Mutating a minibinder against YtcD

The target is the putative HTH-type transcriptional regulator YtcD from Microbacteriaceae.

Target sequence: MSTDLNSIKERIQATDRDVFFSVLSHIGDKWSLVLLGVLSREPMRYTQLVERIPKISRRMLTVTLRQLERDGLIERVVHAETPPWFEYALTELGQTLIVPVRALADWTLDNIDLIIEKRAAYDRENPST

Starting binder sequence: SSEEEKRRRVEAAAREVKRNFERAARGELTLDEVYEKYKELLALLPTPEEREKLTNYFEYYFLKFTDQ

This is the structural model for those sequences.
Amino acid sequence: MSTDLNSIKERIQATDRDVFFSVLSHIGDKWSLVLLGVLSREPMRYTQLVERIPKISRRMLTVTLRQLERDGLIERVVHAETPPWFEYALTELGQTLIVPVRALADWTLDNIDLIIEKRAAYDRENPST
Amino acid sequence: SSEEEKRRRVEAAAREVKRNFERAARGELTLDEVYEKYKELLALLPTPEEREKLTNYFEYYFLKFTDQ
């Protein structure tokens, strides 16, 4: 069994490539990762998400939630009141994504000091005006 | 009555939230400004019950605004 990038490339070509890359690009998004992390702990209302993630704009939060919902990674749980209210929660599929997301975060944290040093070395050799 | 006063305060605040979303639809406010104005209205409501009801109205109007 090949583990090189050509093997992965062939598997991508055997599926819906547009959906594949859309999911990867979407999941690699900073705000998607933050939202998945927050929702992995408990369901939350829109206003709770705003307070938990103060740096995200209202527009970007809305866009990101819609994208995650479209991919089936989160869902709205509706509570019948007047007016109705709802929470966002990870779906079962969304929960399965937490494992690879954590692995990526762990790799980044494990290597961040080295990456910072490499960037500094590059910047010294490639000064900008 | 006390309950009637609570309802009147919430309804007045909810109407203001609705108006602010309408202003956002006209490009007069950003969504961040609408949120901040909602927080100001929330601070004027004395009870948790009233604040929860306003939050429900805010989220309801937000949903309708973003679905447009």

All structures and effects described here are computed, not measured by experiment.

Mutant 1. The starting binder is the first reference, and the mutation is Y to S at position 38, in helix 2. Y38 rests against the target's T47. This mutant's predicted affinity is lower than that of the reference, which stays in place. No reliable binding arrangement emerges. Serine is probably too short to fill the space that the aromatic ring occupies.

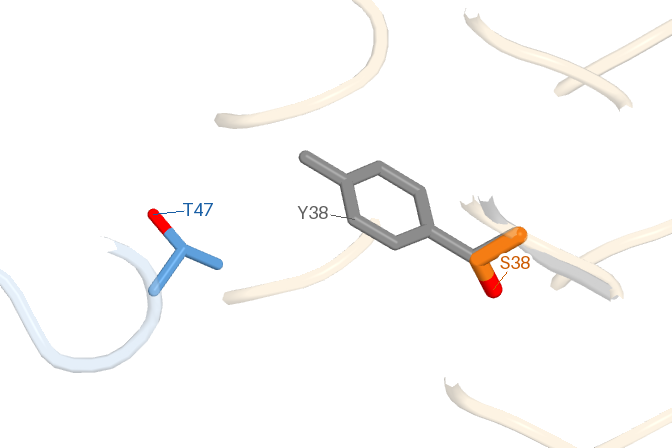
Y to S at position 38 near target T47, overlaid on the reference pose, with the old side chain gray, the new one orange and target residues blue. Throughout, dashed lines are the polar contacts of just the one model drawn; the description keeps to bonds found in a majority of the models.

Mutant 2. D to W at position 32 is paired with E to W at position 59. D32 forms a salt bridge with target R58, while E59, in helix 3, pairs with target R45 and hydrogen-bonds to the side chain and backbone of target T47. With these mutations, predicted binding weakens, and neither is kept. The complex cannot be modelled with confidence. Placing bulky neutral rings where acids faced arginines is a plausible cause, though their separate effects are unknown.

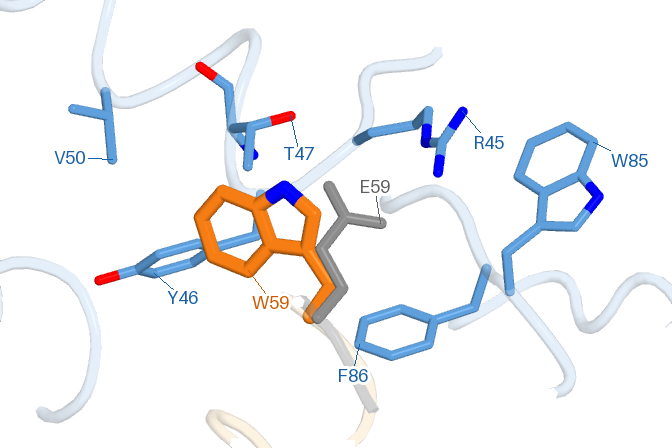
E to W at position 59, overlaid on the reference pose, near target R45, Y46, T47, V50, W85 and F86.

Mutant 3. The mutation is N to H at position 56. N56 hydrogen-bonds to target R45 and lies against target P83 and W85. The prediction here is that binding is about flat, so the reference stands. Histidine makes the same contacts, suggesting that it can fill asparagine's polar role, although binder L31 loses touch with target R58.

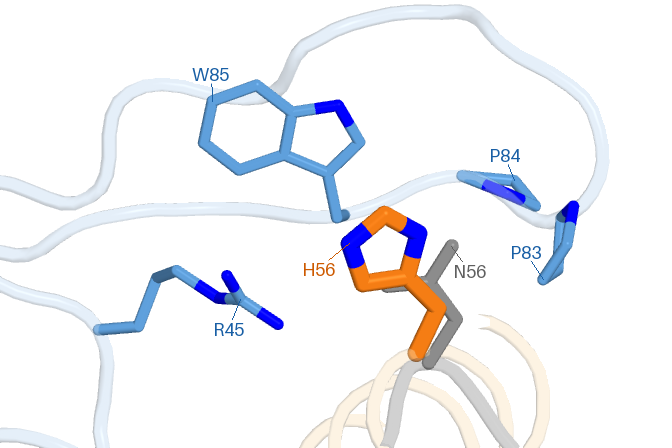
N to H at position 56, with target R45, P83, P84 and W85.

Mutant 4. N to W at position 56 comes with Y to L at position 57. Both original residues touch target P83, and N56 also meets target R45 and W85. Little effect on affinity is expected, and the reference is unchanged. W56 touches only target W85, and L57 has no lasting partner. The binder's Y38, E52 and F62 also lose contact with target T47, R45 and T62, respectively. The contacts do not explain why these losses cost so little.

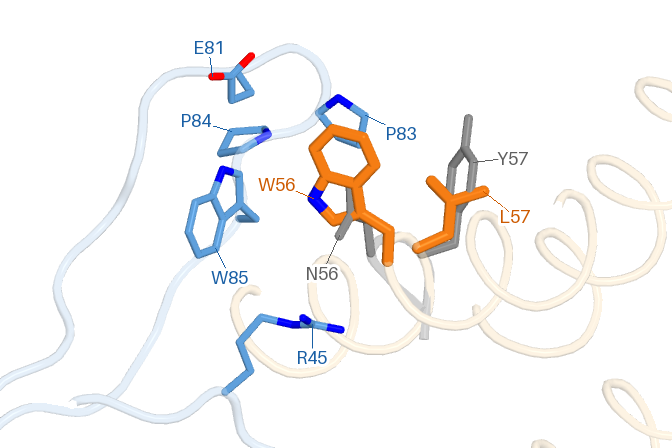
N to W at position 56 and Y to L at position 57, with target R45, E81, P83, P84 and W85.

Mutant 5. Next is T to S at position 55, where threonine sits against target T47. All told, this mutant is predicted to bind more weakly, and T55 stays. Its placement on the target is uncertain. Serine keeps the hydroxyl but lacks threonine's methyl group, which may be needed for a close fit.

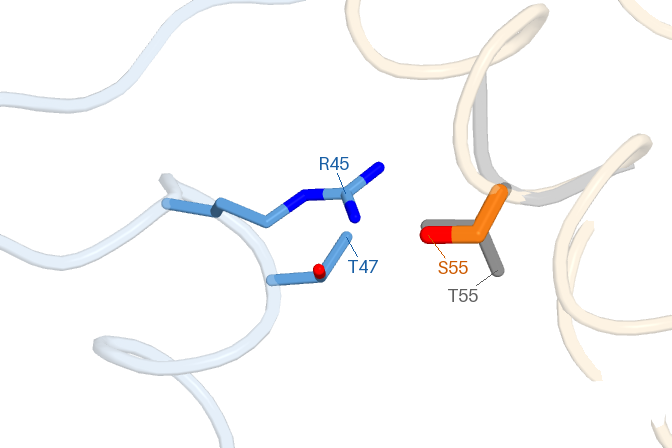
T to S at position 55, with target R45 and T47.

Mutant 6. G takes the place of the ring that meets target T47, through Y to G at position 38. The computed affinity is lower than the reference's, so Y38 is retained. As with serine, no dependable complex is obtained. Both results suggest that side-chain bulk matters here, and glycine may also loosen the helix.

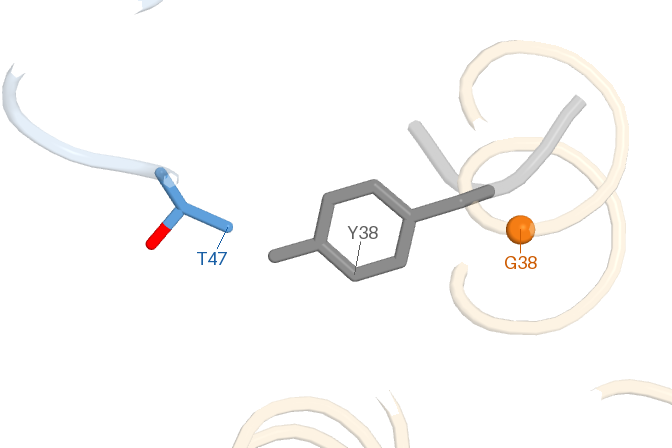
Y to G at position 38, with target T47.

Mutant 7. The mutation is F to Y at position 62, in helix 3. The binder's F62 lies against the target's Y46 and T62. With this mutation, predicted binding improves greatly, and the mutant becomes the reference. Tyrosine preserves both contacts and adds a hydrogen bond to target T62. Its hydroxyl probably supplies a polar anchor without disturbing the fit of the ring.

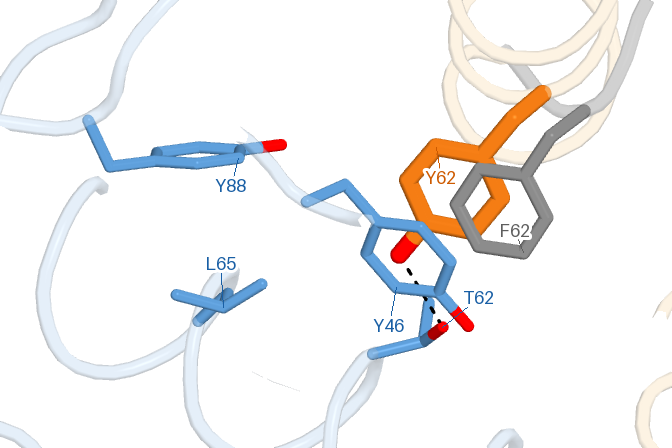
F to Y at position 62, with target Y46, T62, L65 and Y88.

Mutant 8. K to W at position 39 is combined with L to I at position 63. In the current reference, K39 forms a salt bridge with target E51, and L63 touches target R76 and F86. The computed call is that binding is down, and both mutations are dropped. W39 only grazes E51, while I63 keeps leucine's partners. The lost charge pair, tryptophan's bulk or isoleucine's branching near the backbone could each contribute.

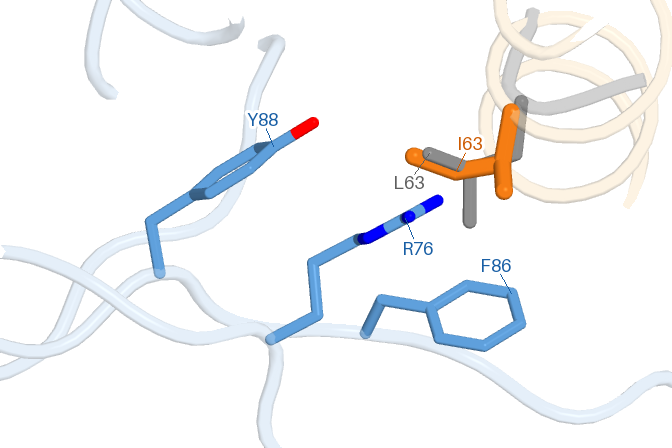
L to I at position 63, with target R76, F86 and Y88.

Mutant 9. The mutation is T to V at position 66, near the end of helix 3. The binder's T66 touches target T62, and its backbone hydrogen-bonds to target R66. The expected effect on affinity is beneficial, so V66 joins the reference. Valine still touches T62, but the backbone bond disappears, as do the contacts of binder K39 with target E51 and binder N56 with target W85. Valine has a methyl where threonine has a hydroxyl, so a nonpolar surface may suit this spot better.

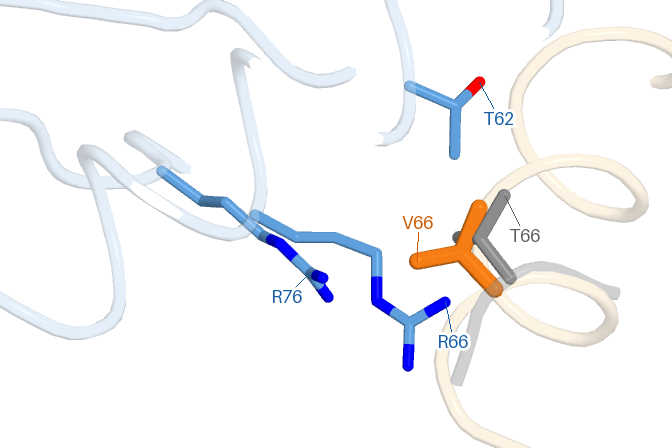
T to V at position 66, with target T62, R66 and R76.

Mutant 10. Here the mutation is Y to W at position 62. The binder's Y62 contacts target Y46 and T62 and hydrogen-bonds to the latter. Overall, this mutant is modelled to bind more weakly, and Y62 stays. Tryptophan keeps those interactions and also reaches target L65, F86 and Y88, so lost contacts cannot explain the result. The larger ring may fit with some strain, and touching more residues need not mean fitting better.

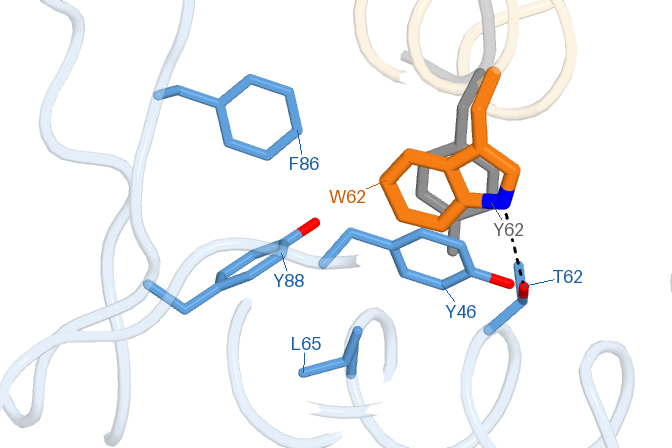
Y to W at position 62, with target Y46, T62, L65, F86 and Y88.

Mutant 11. Y to L at position 62 puts an aliphatic side chain where tyrosine meets target Y46 and T62. Predicted affinity is lower than for the reference, which is retained. Leucine touches only Y46, although binder N56 regains target W85. It probably lacks both the reach and the polar group needed to engage T62. Together with phenylalanine and tryptophan, it suggests that size and hydrogen bonding both count here.

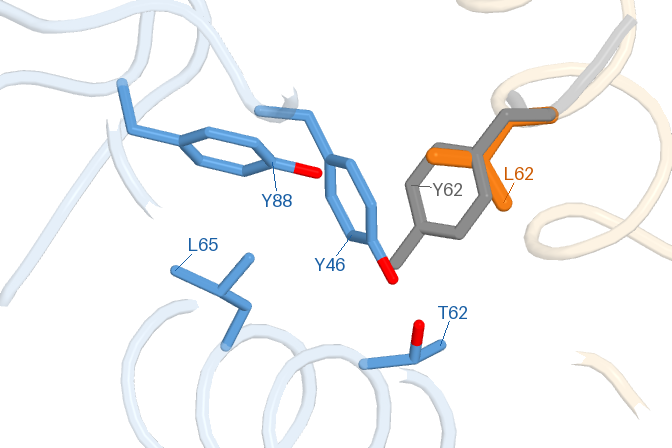
Y to L at position 62, with target Y46, T62, L65 and Y88.

Mutant 12. The mutation is E to P at position 52, where glutamate forms a salt bridge with target R45. With proline, predicted binding holds roughly steady, and the reference keeps E52. P52 makes no persistent contact with the target. The bridge may be dispensable because binder E59 also pairs with R45, and proline is often tolerated this early in a helix.

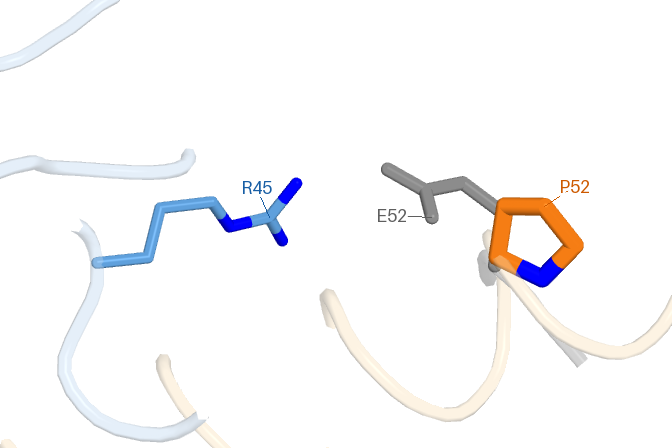
E to P at position 52, with target R45.

Mutant 13. D to E at position 32 accompanies L to F at position 54. D32 touches target S57 and R58, forming a salt bridge with R58 and a hydrogen bond to its backbone, while L54 has no stable target contact. The prediction is that binding is up, and both mutations enter the reference. E32 still lies against R58 and bonds to its backbone, but loses the salt bridge and the S57 contact. F54 finds no regular partner on the target. Elsewhere, binder K39 and N56 regain target E51 and W85. A subtle shift in how the helices sit could be responsible, but neither mutation can be credited alone.

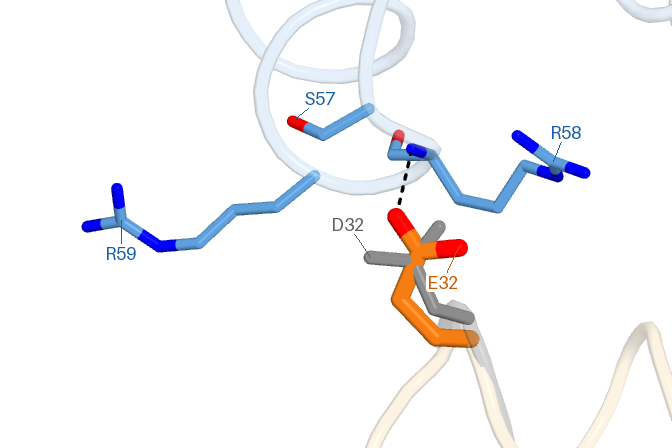
D to E at position 32, with target S57, R58 and R59.

Mutant 14. V to T at position 66 restores the starting residue. In this reference, the binder's V66 touches target T62 and R66. The expected effect on affinity is detrimental, so valine stays. Threonine keeps T62 and recovers the backbone hydrogen bond to R66, but no longer nestles against that residue. This agrees with mutant 9, suggesting that nonpolar contact is worth more here than the hydrogen bond.

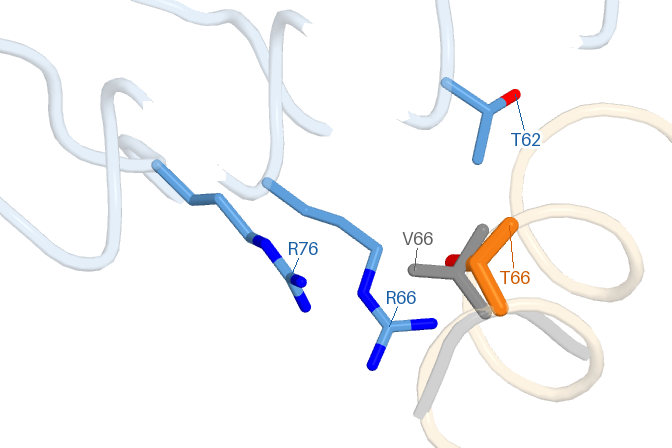
V to T at position 66, with target T62, R66 and R76.

Mutant 15. Y to P at position 35 is paired with F to H at position 58. The binder's Y35 rests on target V50 and R58, and its F58 on target Y46 and T47. All told, the mutant is predicted to bind far more weakly and is set aside. No trustworthy binding geometry emerges. Proline may disrupt helix 2, and histidine brings polarity to a hydrophobic contact, but the two effects cannot be separated.

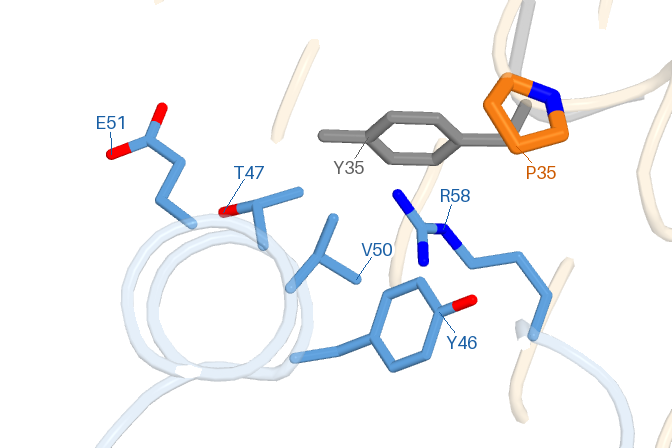
Y to P at position 35, with target Y46, T47, V50, E51 and R58.

Mutant 16. The mutation is E to D at position 59. E59 lies against target R45 and T47, pairing with the arginine and hydrogen-bonding to the threonine's side chain and backbone. Computed affinity is lower than the reference's, and E59 is kept. Aspartate retains the salt bridge and the side-chain bond, but loses the backbone bond and the close packing against R45. New contacts, from binder D59 and Y62 to target F86 and from binder K53 to the backbone of target T82, do not appear to compensate. The shorter acid probably cannot reach all of glutamate's partners at once.

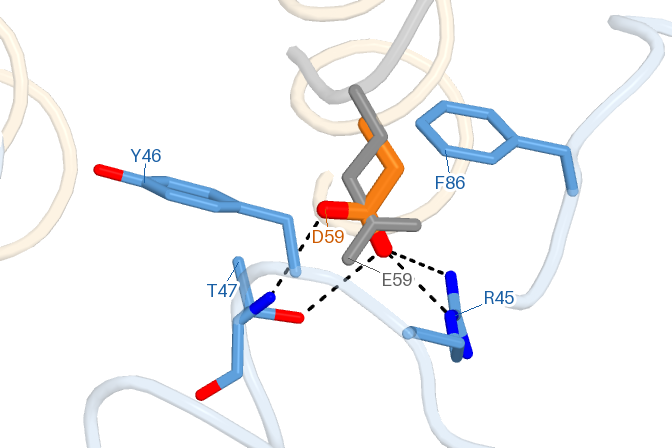
E to D at position 59, with target R45, Y46, T47 and F86.

Mutant 17. E to M at position 59 exchanges the acid that links target R45 and T47 for a neutral side chain of similar length. With methionine, predicted binding weakens sharply, and the reference stands. The binder cannot be placed with confidence. Length alone seems insufficient, since methionine cannot reproduce the carboxylate's salt bridge and hydrogen bonds.

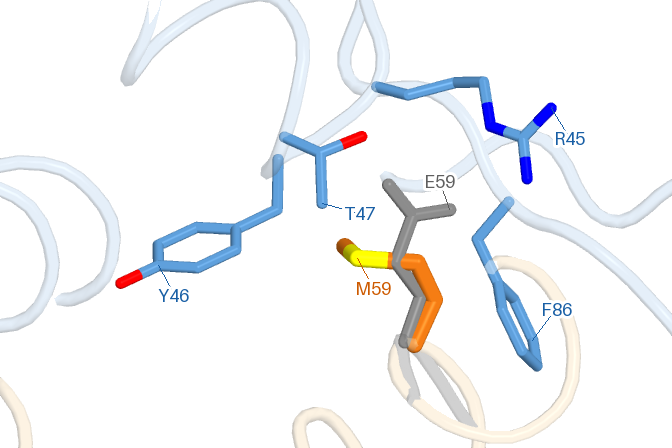
E to M at position 59, overlaid on the reference pose, near target R45, Y46, T47 and F86.

Mutant 18. F to P at position 58 is combined with E to M at position 59. The binder's F58 touches target Y46 and T47, and its E59 engages target R45 and T47. The computed call is that binding is far down, so neither mutation is kept. Again there is no reliable model of the complex. Proline may distort helix 3, but methionine alone already gives a large predicted loss, leaving proline's share unknown.

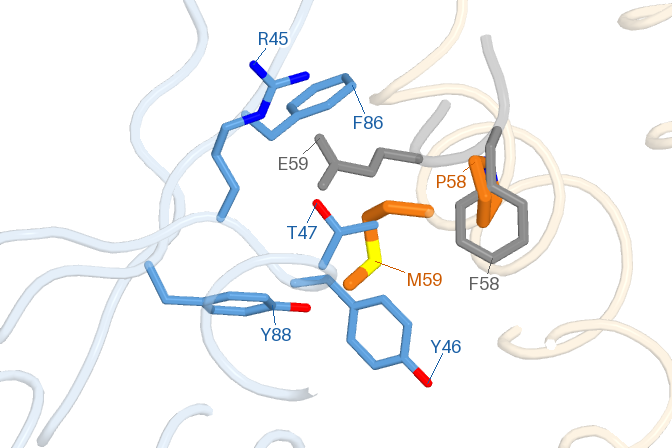
F to P at position 58 and E to M at position 59, overlaid on the reference pose, near target R45, Y46, T47, F86 and Y88.

The best design overall is mutant 13, which carries D to E at position 32, L to F at position 54, F to Y at position 62 and T to V at position 66. It is predicted to bind far better than the starting binder, and its interface is modelled with confidence.

Final binder sequence: SSEEEKRRRVEAAAREVKRNFERAARGELTLEEVYEKYKELLALLPTPEEREKFTNYFEYYYLKFVDQ

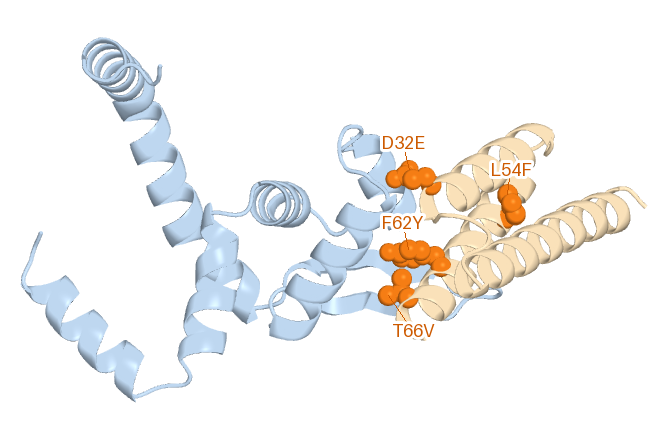
The whole final complex, with the target pale blue, the binder pale orange and the side chains that differ from the start shown as orange spheres.

Against this target, the predictions favor a binder whose helix 3 combines well-placed polar groups with close packing. Position 59 calls for glutamate, which has both the charge and the reach to engage target R45 and T47. Position 62 does best with tyrosine, which lies against target Y46 and hydrogen-bonds to target T62. Valine is preferred to threonine at position 66, and threonine to serine at position 55. On helix 2, position 38 favors tyrosine over small residues beside target T47.

The predictions also support keeping the binder's aromatic Y35 and F58, its nonpolar L63, its positive K39 opposite target E51, and the pairing of E32 with F54, although the evidence for all of these comes from double mutants. Binder positions 52, 56 and 57 appear more tolerant. The changes to avoid are shortening or neutralizing the acid at 59, using tryptophan or leucine at 62, stripping the ring from 38 and, probably, placing proline in the middle of either contact helix.